The target is a response regulator from Campylobacter.

Target sequence: MSNNILKNDLKIMLIEPNASSAEVEKALLEHISDVGHVLVQKNPLGALNLLRLSNSFSMIIAEINMPKINGFDFIKNLEKNDLLGIPVILMSADESLKDRAIEIGAFGFLQKPIYFADLKAMVEQAASMIL

Starting nanobody, numbered sequentially along its chain: QVQLQESGGGLVQAGGSLRLSCAASGHTSRIYATGWFRQAPGKEREFVGAIYFVTDYKSYADSVKDRFTISRDNAKNTVYLEMNNLKPEDTAVYYCAARGIRYGSGRDPDNYAYWGQGTQVTVSS

Computed backbone of the complex, before any changes:
Amino acid sequence: MSNNILKNDLKIMLIEPNASSAEVEKALLEHISDVGHVLVQKNPLGALNLLRLSNSFSMIIAEINMPKINGFDFIKNLEKNDLLGIPVILMSADESLKDRAIEIGAFGFLQKPIYFADLKAMVEQAASMIL
Amino acid sequence: QVQLQESGGGLVQAGGSLRLSCAASGHTSRIYATGWFRQAPGKEREFVGAIYFVTDYKSYADSVKDRFTISRDNAKNTVYLEMNNLKPEDTAVYYCAARGIRYGSGRDPDNYAYWGQGTQVTVSS
């Protein structure tokens, strides 16, 4: 028997340095029925350290515009360090970054402001690909 | 295990058109993107274009932009490369390749895990 439905308790890492944005994004994610846990990281370096210690995350959702280590740098760090091929969804208010995000290996791109329907669809698509 | 099979290659006169097919079978739900690459005699394999399944984003090499179009038929698990206004320099063996979720550029053949056998395209003057 396939256990895909039994593994729909998604654990999501949310990388978002803006506290107000993180609160909204986390709340939206928690309203998706398949999502069991959202771990917020303000610092992409902290996120990388956690991924080295634990690889139980279903997907990563990250803001691109972050100081020092932006979302593109984050993906490059995952690749360079041979970390897990967990789907990474990048977010930005700047739609012009979409093509670059996909080209470097992001699973998808969400333009801010984030709407629930778009977020839900993206999370469900990512979940179906990891099963 | 994903298996890919190209078809549709052949001989065509310059200015003509040809459509290649890449049929996927096996664990196709794991395919995130399909790329087309080509290799002419004595040259290295080069990127032609790719389609990303979630976003429907399409990427092309500059040399084929505006002449080649990639499309997908989800029901048939098939990706197409429509080649128009063909030139003698398009002569090559064309390969389709598939990748799962993986970091790194879709233009780099090293990021593709599954490859077809190739189909010859010959463009005569």

Every structure and every effect on binding described here is computed rather than measured.

## Mutant 1: Y103L and G106M

In the binder's CDR3, Tyr103 lies against target Ile75, Leu78, Glu79, Leu84 and their neighbours, while Gly106 grazes target Glu103. With Y103L and G106M, is predicted binding better, worse or the same?

Prediction: Better. This mutant becomes the parent, the best design so far, on which the next replacements are made.

Leu103 nestles among target Ile75, Leu78, Leu84 and Val88, with a backbone hydrogen bond to Leu84. Met106 touches target Ile102 and bonds through its backbone to Glu103. Both plausibly suit these greasy surfaces, but their contributions cannot be separated here.

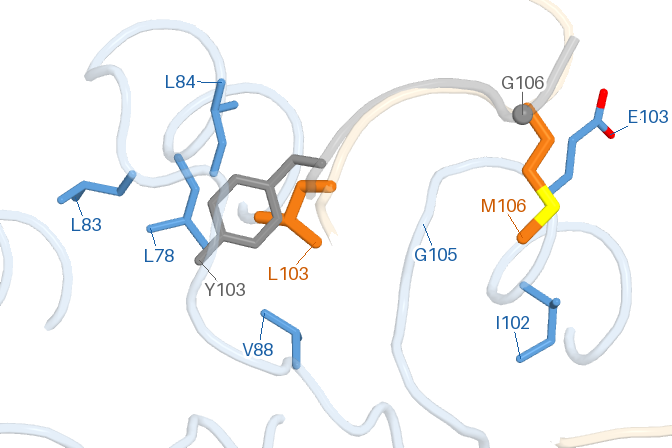
Y103L and G106M near target Leu78, Leu84, Val88, Ile102 and Glu103, with old side chains gray, new ones orange and target residues blue. The close-ups each come from a single predicted structure, whose polar contacts are dashed; a bond that most other predictions lack is treated as absent in the text.

## Mutant 2: Y32R and M106D

Binder Tyr32, in CDR1, rests on target Met129, and Met106 meets target Ile102 and Glu103. Would Y32R with M106D make the binder better?

Prediction: Probably not; it looks far worse, and the parent stays.

No reliable binding arrangement emerges. Both replacements put charges beside hydrophobic residues, and Asp106 may also repel target Glu103. Either could be responsible.

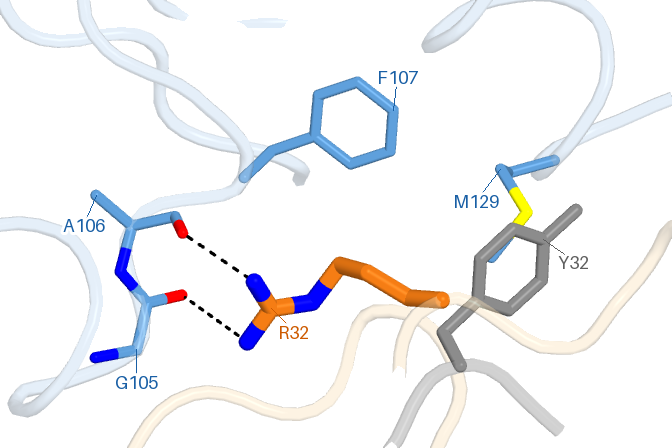
Y32R near target Ala106, Phe107 and Met129.

## Mutant 3: Y57W

Binder Tyr57, in CDR2, covers target Asp99, Ile102 and Glu103 and hydrogen-bonds to Glu103. With Y57W, would the binder be expected to hold on more firmly?

Prediction: Yes, more firmly. This is the new parent.

Trp57 covers the same residues but hydrogen-bonds to the backbone of target Asp99, while binder Met106 loses touch with Ile102. The broader ring probably buries this stretch of helix more fully.

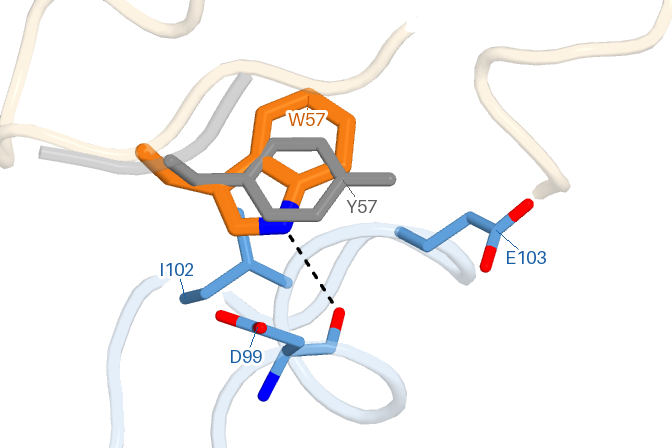
Y57W against target Asp99, Ile102 and Glu103.

## Mutant 4: R102L

Binder Arg102, in CDR3, only brushes target Leu84 and Gly105. Is the R102L mutant predicted to be a stronger binder than the parent, or a weaker one?

Prediction: A much weaker one, so Arg102 stays.

Leu102 just reaches target Gly105. Binder Leu103 gains contact with target Glu79 but loses its backbone bond to Leu84, and binder Ile101 leaves target Phe107. Arginine may therefore help position the loop despite touching little itself.

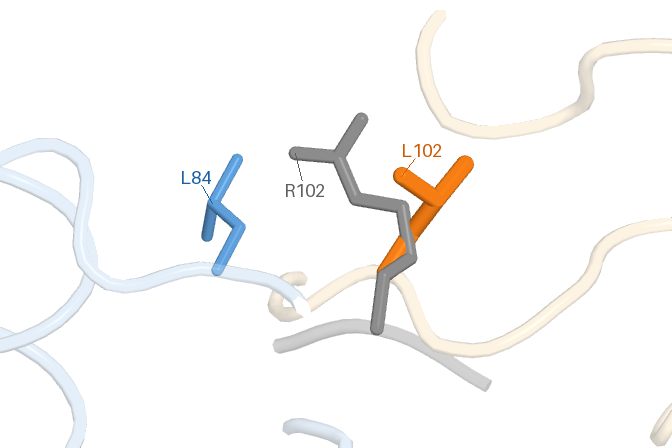
R102L beside target Leu84.

## Mutant 5: Y52H

Binder Tyr52, in CDR2, presses against target Ile102 and Phe107 and hydrogen-bonds to the Phe107 backbone. Is the Y52H mutant modelled as better, worse or the same?

Prediction: About the same. The parent keeps Tyr52.

His52 retains only the Ile102 contact, but binder Thr55 now meets Ile102 too, and binder Ile101 reaches target Gly85 and Pro87. A smaller aromatic ring seems sufficient, perhaps because its neighbours compensate.

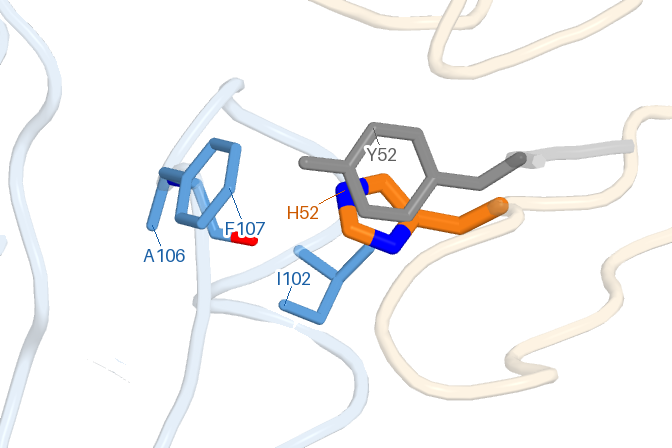
Y52H near target Ile102, Ala106 and Phe107.

## Mutant 6: G104D

Binder Gly104, in CDR3, forms a backbone hydrogen bond with target Ile104. Would G104D improve the binder?

Prediction: Probably not; it looks far worse, and Gly104 is retained.

The modelling finds no convincing complex. Glycine lets two backbones approach closely, so a side chain may simply not fit, and an acidic one could also repel nearby target Glu79.

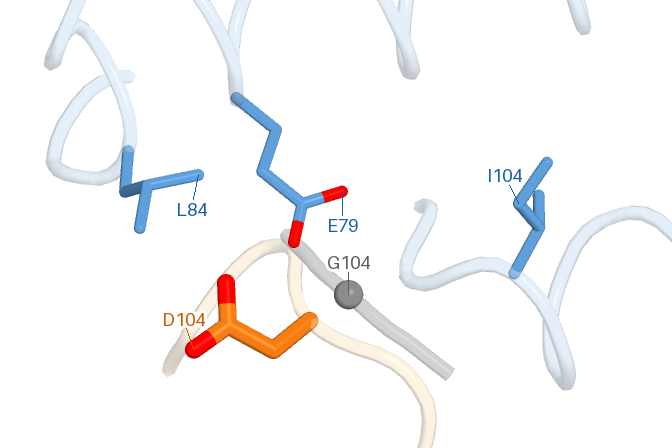
G104D near target Glu79, Leu84 and Ile104.

## Mutant 7: R30K and M106R

Binder Arg30, in CDR1, hydrogen-bonds to the backbone of target Met129 and Leu131. Met106 lies against target Glu103 and shares a backbone bond with it. Would R30K with M106R tighten the predicted grip?

Prediction: No, it is far looser. Neither replacement is kept.

The mutant has no dependable placement on the target. Lysine may fail to reproduce arginine's hydrogen bonds, or Arg106 may sit badly next to binder Arg107. A nearby acid on the target does not guarantee that adding positive charge pays.

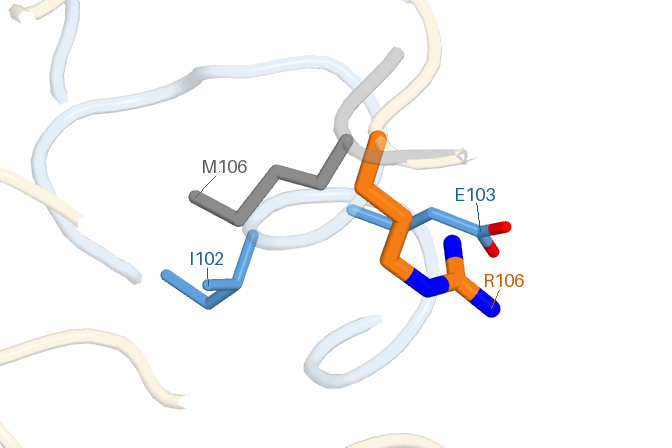
M106R near target Ile102 and Glu103, with the mutant laid onto the parent's pose.

## Mutant 8: Y52I and L103E

Binder Tyr52 contacts target Ile102 and Phe107, while Leu103 sits among target Ile75, Leu78, Leu84 and Val88. Do Y52I and L103E give a stronger predicted binder, or a weaker one?

Prediction: A much weaker one. The parent stands.

The nanobody docks differently. Its Ile52 meets target Leu84, and its Glu103 hydrogen-bonds to target Ser54 and the backbone of Asn55, Ser56 and Phe57. Burying a charge in the original hydrophobic pocket is probably costly, though Ile52 may share the blame.

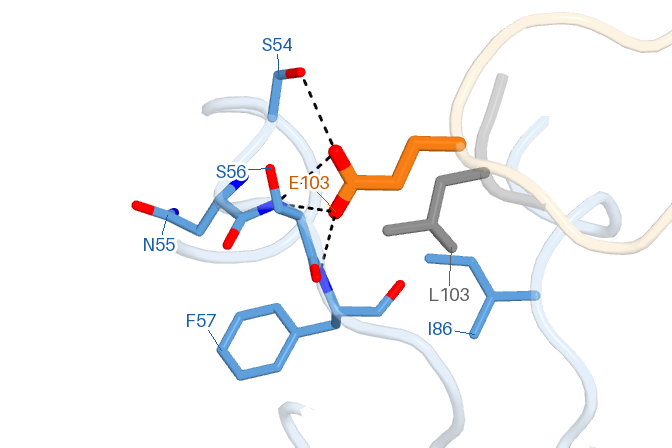
L103E near target Ser54, Asn55, Ser56, Phe57 and Ile86, with the old binder laid onto the new pose.

## Mutant 9: R30L and M106F

Binder Arg30 bonds to the backbone at the target's C-terminus, and Met106 adjoins target Glu103. With R30L and M106F, is predicted binding better, worse or the same?

Prediction: Worse, and both are dropped.

Leu30, whose side chain cannot hydrogen-bond, makes no lasting contact. Phe106 keeps methionine's contacts, but binder Arg107 loses its packing and salt bridge with target Glu103 as binder Ser105 gains a hydrogen bond there. The cost could arise in either loop.

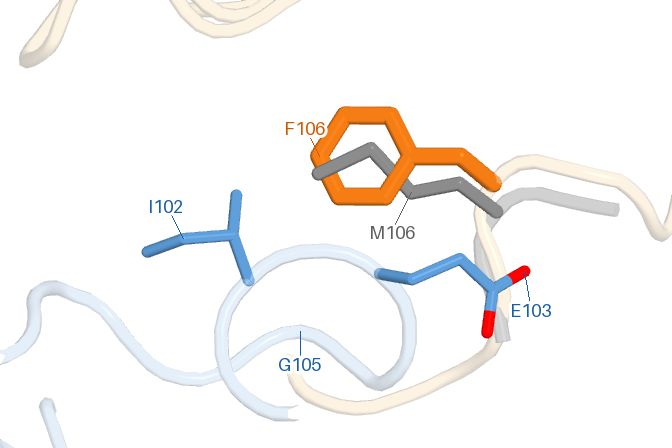
M106F near target Ile102, Glu103 and Gly105.

## Mutant 10: L103Y

Binder Leu103 fills the pocket of target Ile75, Leu78, Leu84 and Val88. Would L103Y, restoring the starting residue, make the binder better?

Prediction: Probably not; it looks worse. Leu103 stays.

Tyr103 reaches target Glu79 and hydrogen-bonds to the backbone of Leu83 and Ile86, but gives up both the packing and the backbone bond with Leu84. This single replacement suggests that a compact aliphatic side chain fits the pocket better than a longer, polar-tipped ring.

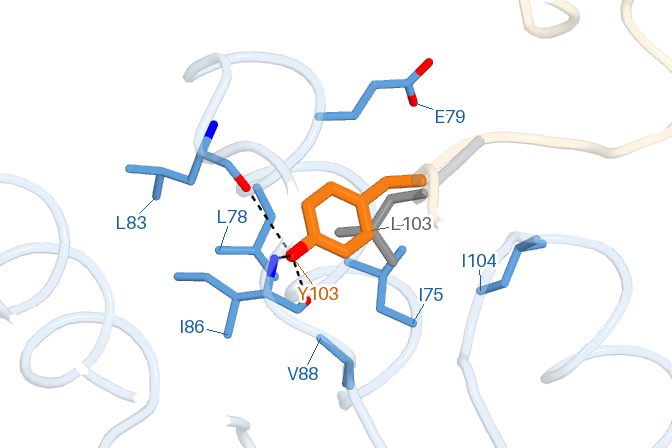
L103Y among target Ile75, Leu78, Glu79, Leu83, Ile86 and Val88.

## Mutant 11: Y32S

Binder Tyr32 leans on target Met129. With Y32S, would the modelled binder hold the target more firmly?

Prediction: Yes, more firmly. This mutant becomes the parent.

Ser32 hardly reaches Met129. Binder Ile101 gains contact with target Pro87, and binder Ser105 hydrogen-bonds to target Glu103, while the salt bridge from binder Arg107 disappears. Removing the ring may let CDR3 settle, but the contacts alone do not explain the gain.

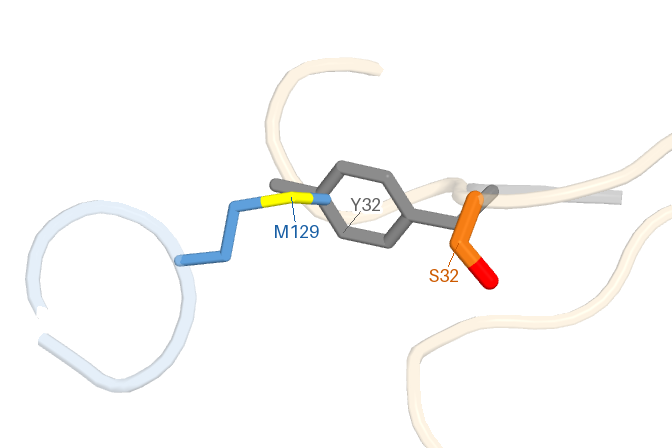
Y32S beside target Met129.

## Mutant 12: W57Y and S105G

Binder Trp57 spans target Asp99, Ile102 and Glu103, and Ser105, in CDR3, hydrogen-bonds to that same Glu103. Do W57Y and S105G make a stronger predicted binder, or a weaker one?

Prediction: A weaker one, leaving the parent in place.

Tyr57 bonds to target Glu103 instead of the Asp99 backbone, and Gly105 makes a backbone bond with target Ile104. Binder Ser59 and Arg107 gain polar links to Glu103. However, binder Ile101 leaves target Pro87 and Phe107, and Leu103 trades target Ile75 for Phe107. The lost packing may outweigh the new bonds.

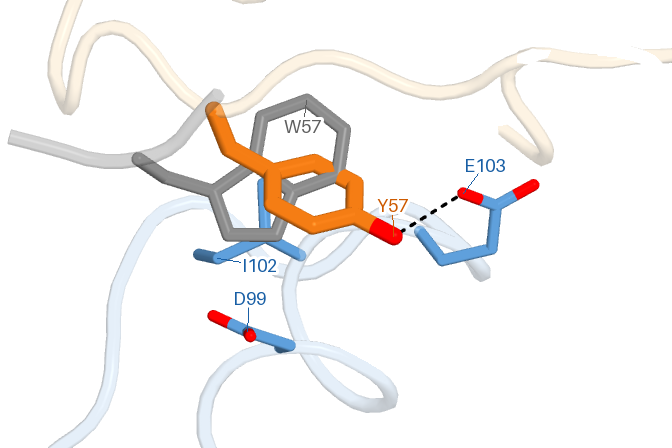
W57Y near target Asp99, Ile102 and Glu103.

## Mutant 13: W57Y

Binder Trp57 covers the target helix from Asp99 to Glu103 and bonds to the Asp99 backbone. With W57Y alone, is predicted binding better, worse or the same?

Prediction: Far worse. Trp57 stays.

Binder Tyr57, Ser59 and Arg107 again engage target Glu103, but Ser105 lets go of it. Binder Leu103 loses target Ile75, and Gly104 loses its bond to target Ile104. Tryptophan thus seems to help seat CDR3 as well, and Gly105 may have cushioned its removal in the previous mutant.

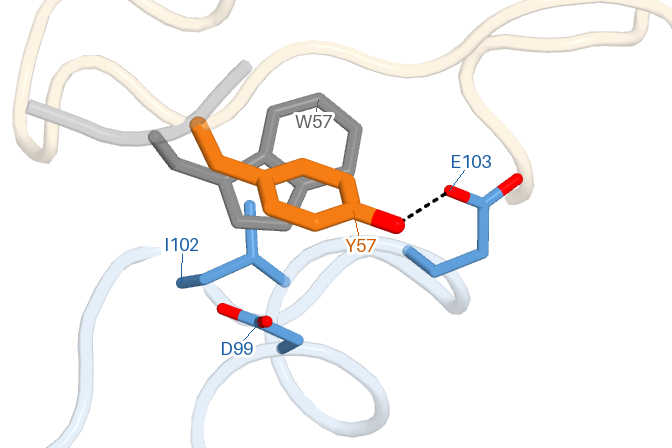
W57Y against target Asp99, Ile102 and Glu103.

## Mutant 14: T55S

Binder Thr55, in CDR2, has no consistent contact with the target. Would T55S make the binder better?

Prediction: Probably not; it looks essentially unchanged, and Thr55 remains.

Ser55 only skims target Ile102. A methyl group at the rim of the interface apparently matters little.

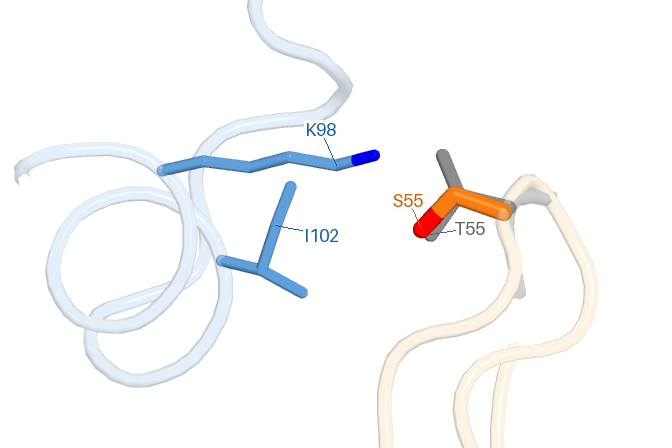
T55S near target Lys98 and Ile102.

## Mutant 15: Y52I

Binder Tyr52 rests on target Ile102 and Phe107 and bonds to the latter's backbone. With Y52I alone, would the binder be expected to grip more firmly?

Prediction: No, far less firmly. Tyr52 stays.

No trustworthy complex is found. Since histidine was tolerated without that hydrogen bond, the position probably needs a flat ring, which branched isoleucine cannot supply.

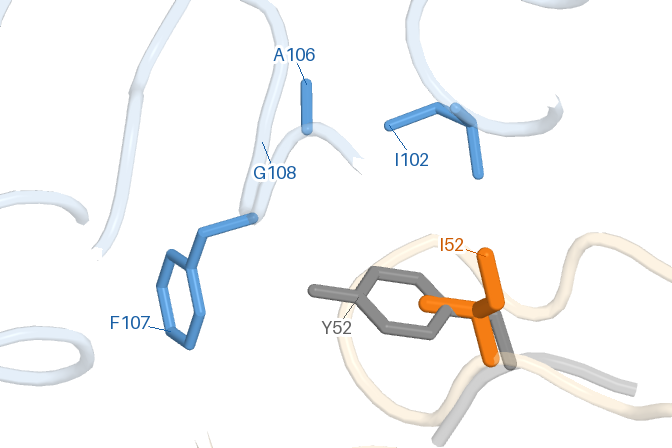
Y52I near target Ile102, Ala106, Phe107 and Gly108.

## Mutant 16: R99Y and M106F

Binder Arg99, in CDR3, lightly touches target Gly105, and Met106 shares a backbone bond with target Glu103. Do R99Y and M106F yield a stronger predicted binder, or a weaker one?

Prediction: A much weaker one. Neither is carried forward.

The binder's placement becomes uncertain. Two new rings may crowd CDR3. Phe106 allowed a complex in mutant 9, which casts suspicion on Tyr99, although that mutant had a different parent.

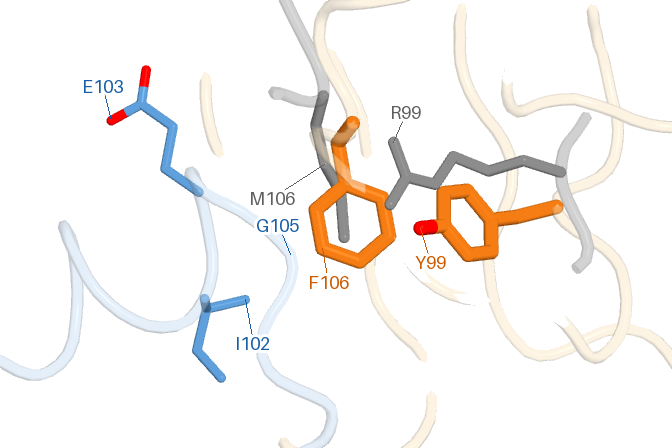
M106F and R99Y near target Ile102, Glu103 and Gly105.

## The overall best design

Mutant 11 carries Y32S, Y57W, Y103L and G106M. It is predicted to bind far better than the starting nanobody, with a confidently modelled interface.

Final sequence: QVQLQESGGGLVQAGGSLRLSCAASGHTSRISATGWFRQAPGKEREFVGAIYFVTDWKSYADSVKDRFTISRDNAKNTVYLEMNNLKPEDTAVYYCAARGIRLGSMRDPDNYAYWGQGTQVTVSS

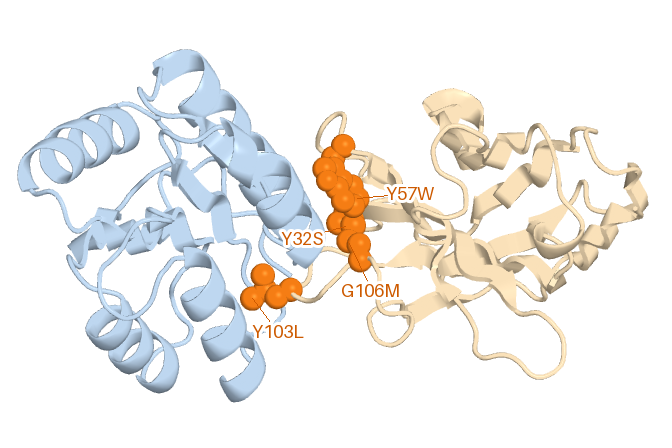
The final complex, with the target pale blue, the binder pale orange and side chains that differ from the start as orange spheres.

## What does this target want?

The predictions favor hydrophobic packing supported by hydrogen bonds to the target's backbone. In CDR3, they favor leucine at binder position 103 for the pocket of target Ile75, Leu78, Leu84 and Val88, followed by glycine at 104 for the close approach to target Ile104. Arg102 appears to support this loop, and binder Ile101 covers target Pro87, Phe107 and Met129.

In CDR2, they favor tryptophan at 57, over target Asp99, Ile102 and Glu103, and an aromatic ring at 52. Position 55 accepts threonine or serine, and in CDR1 serine is preferred to tyrosine at 32. Binder Arg30, Arg99 and Met106 are reasonable to keep, though none was tested alone.

The predictions argue against tyrosine at 57 or 103, isoleucine at 52, leucine at 102 and aspartate at 104. Charges at 103 or 106 also look risky, though they were tried only alongside other replacements. Extra polar bonds to target Glu103 do not appear to make up for a poorly seated CDR3.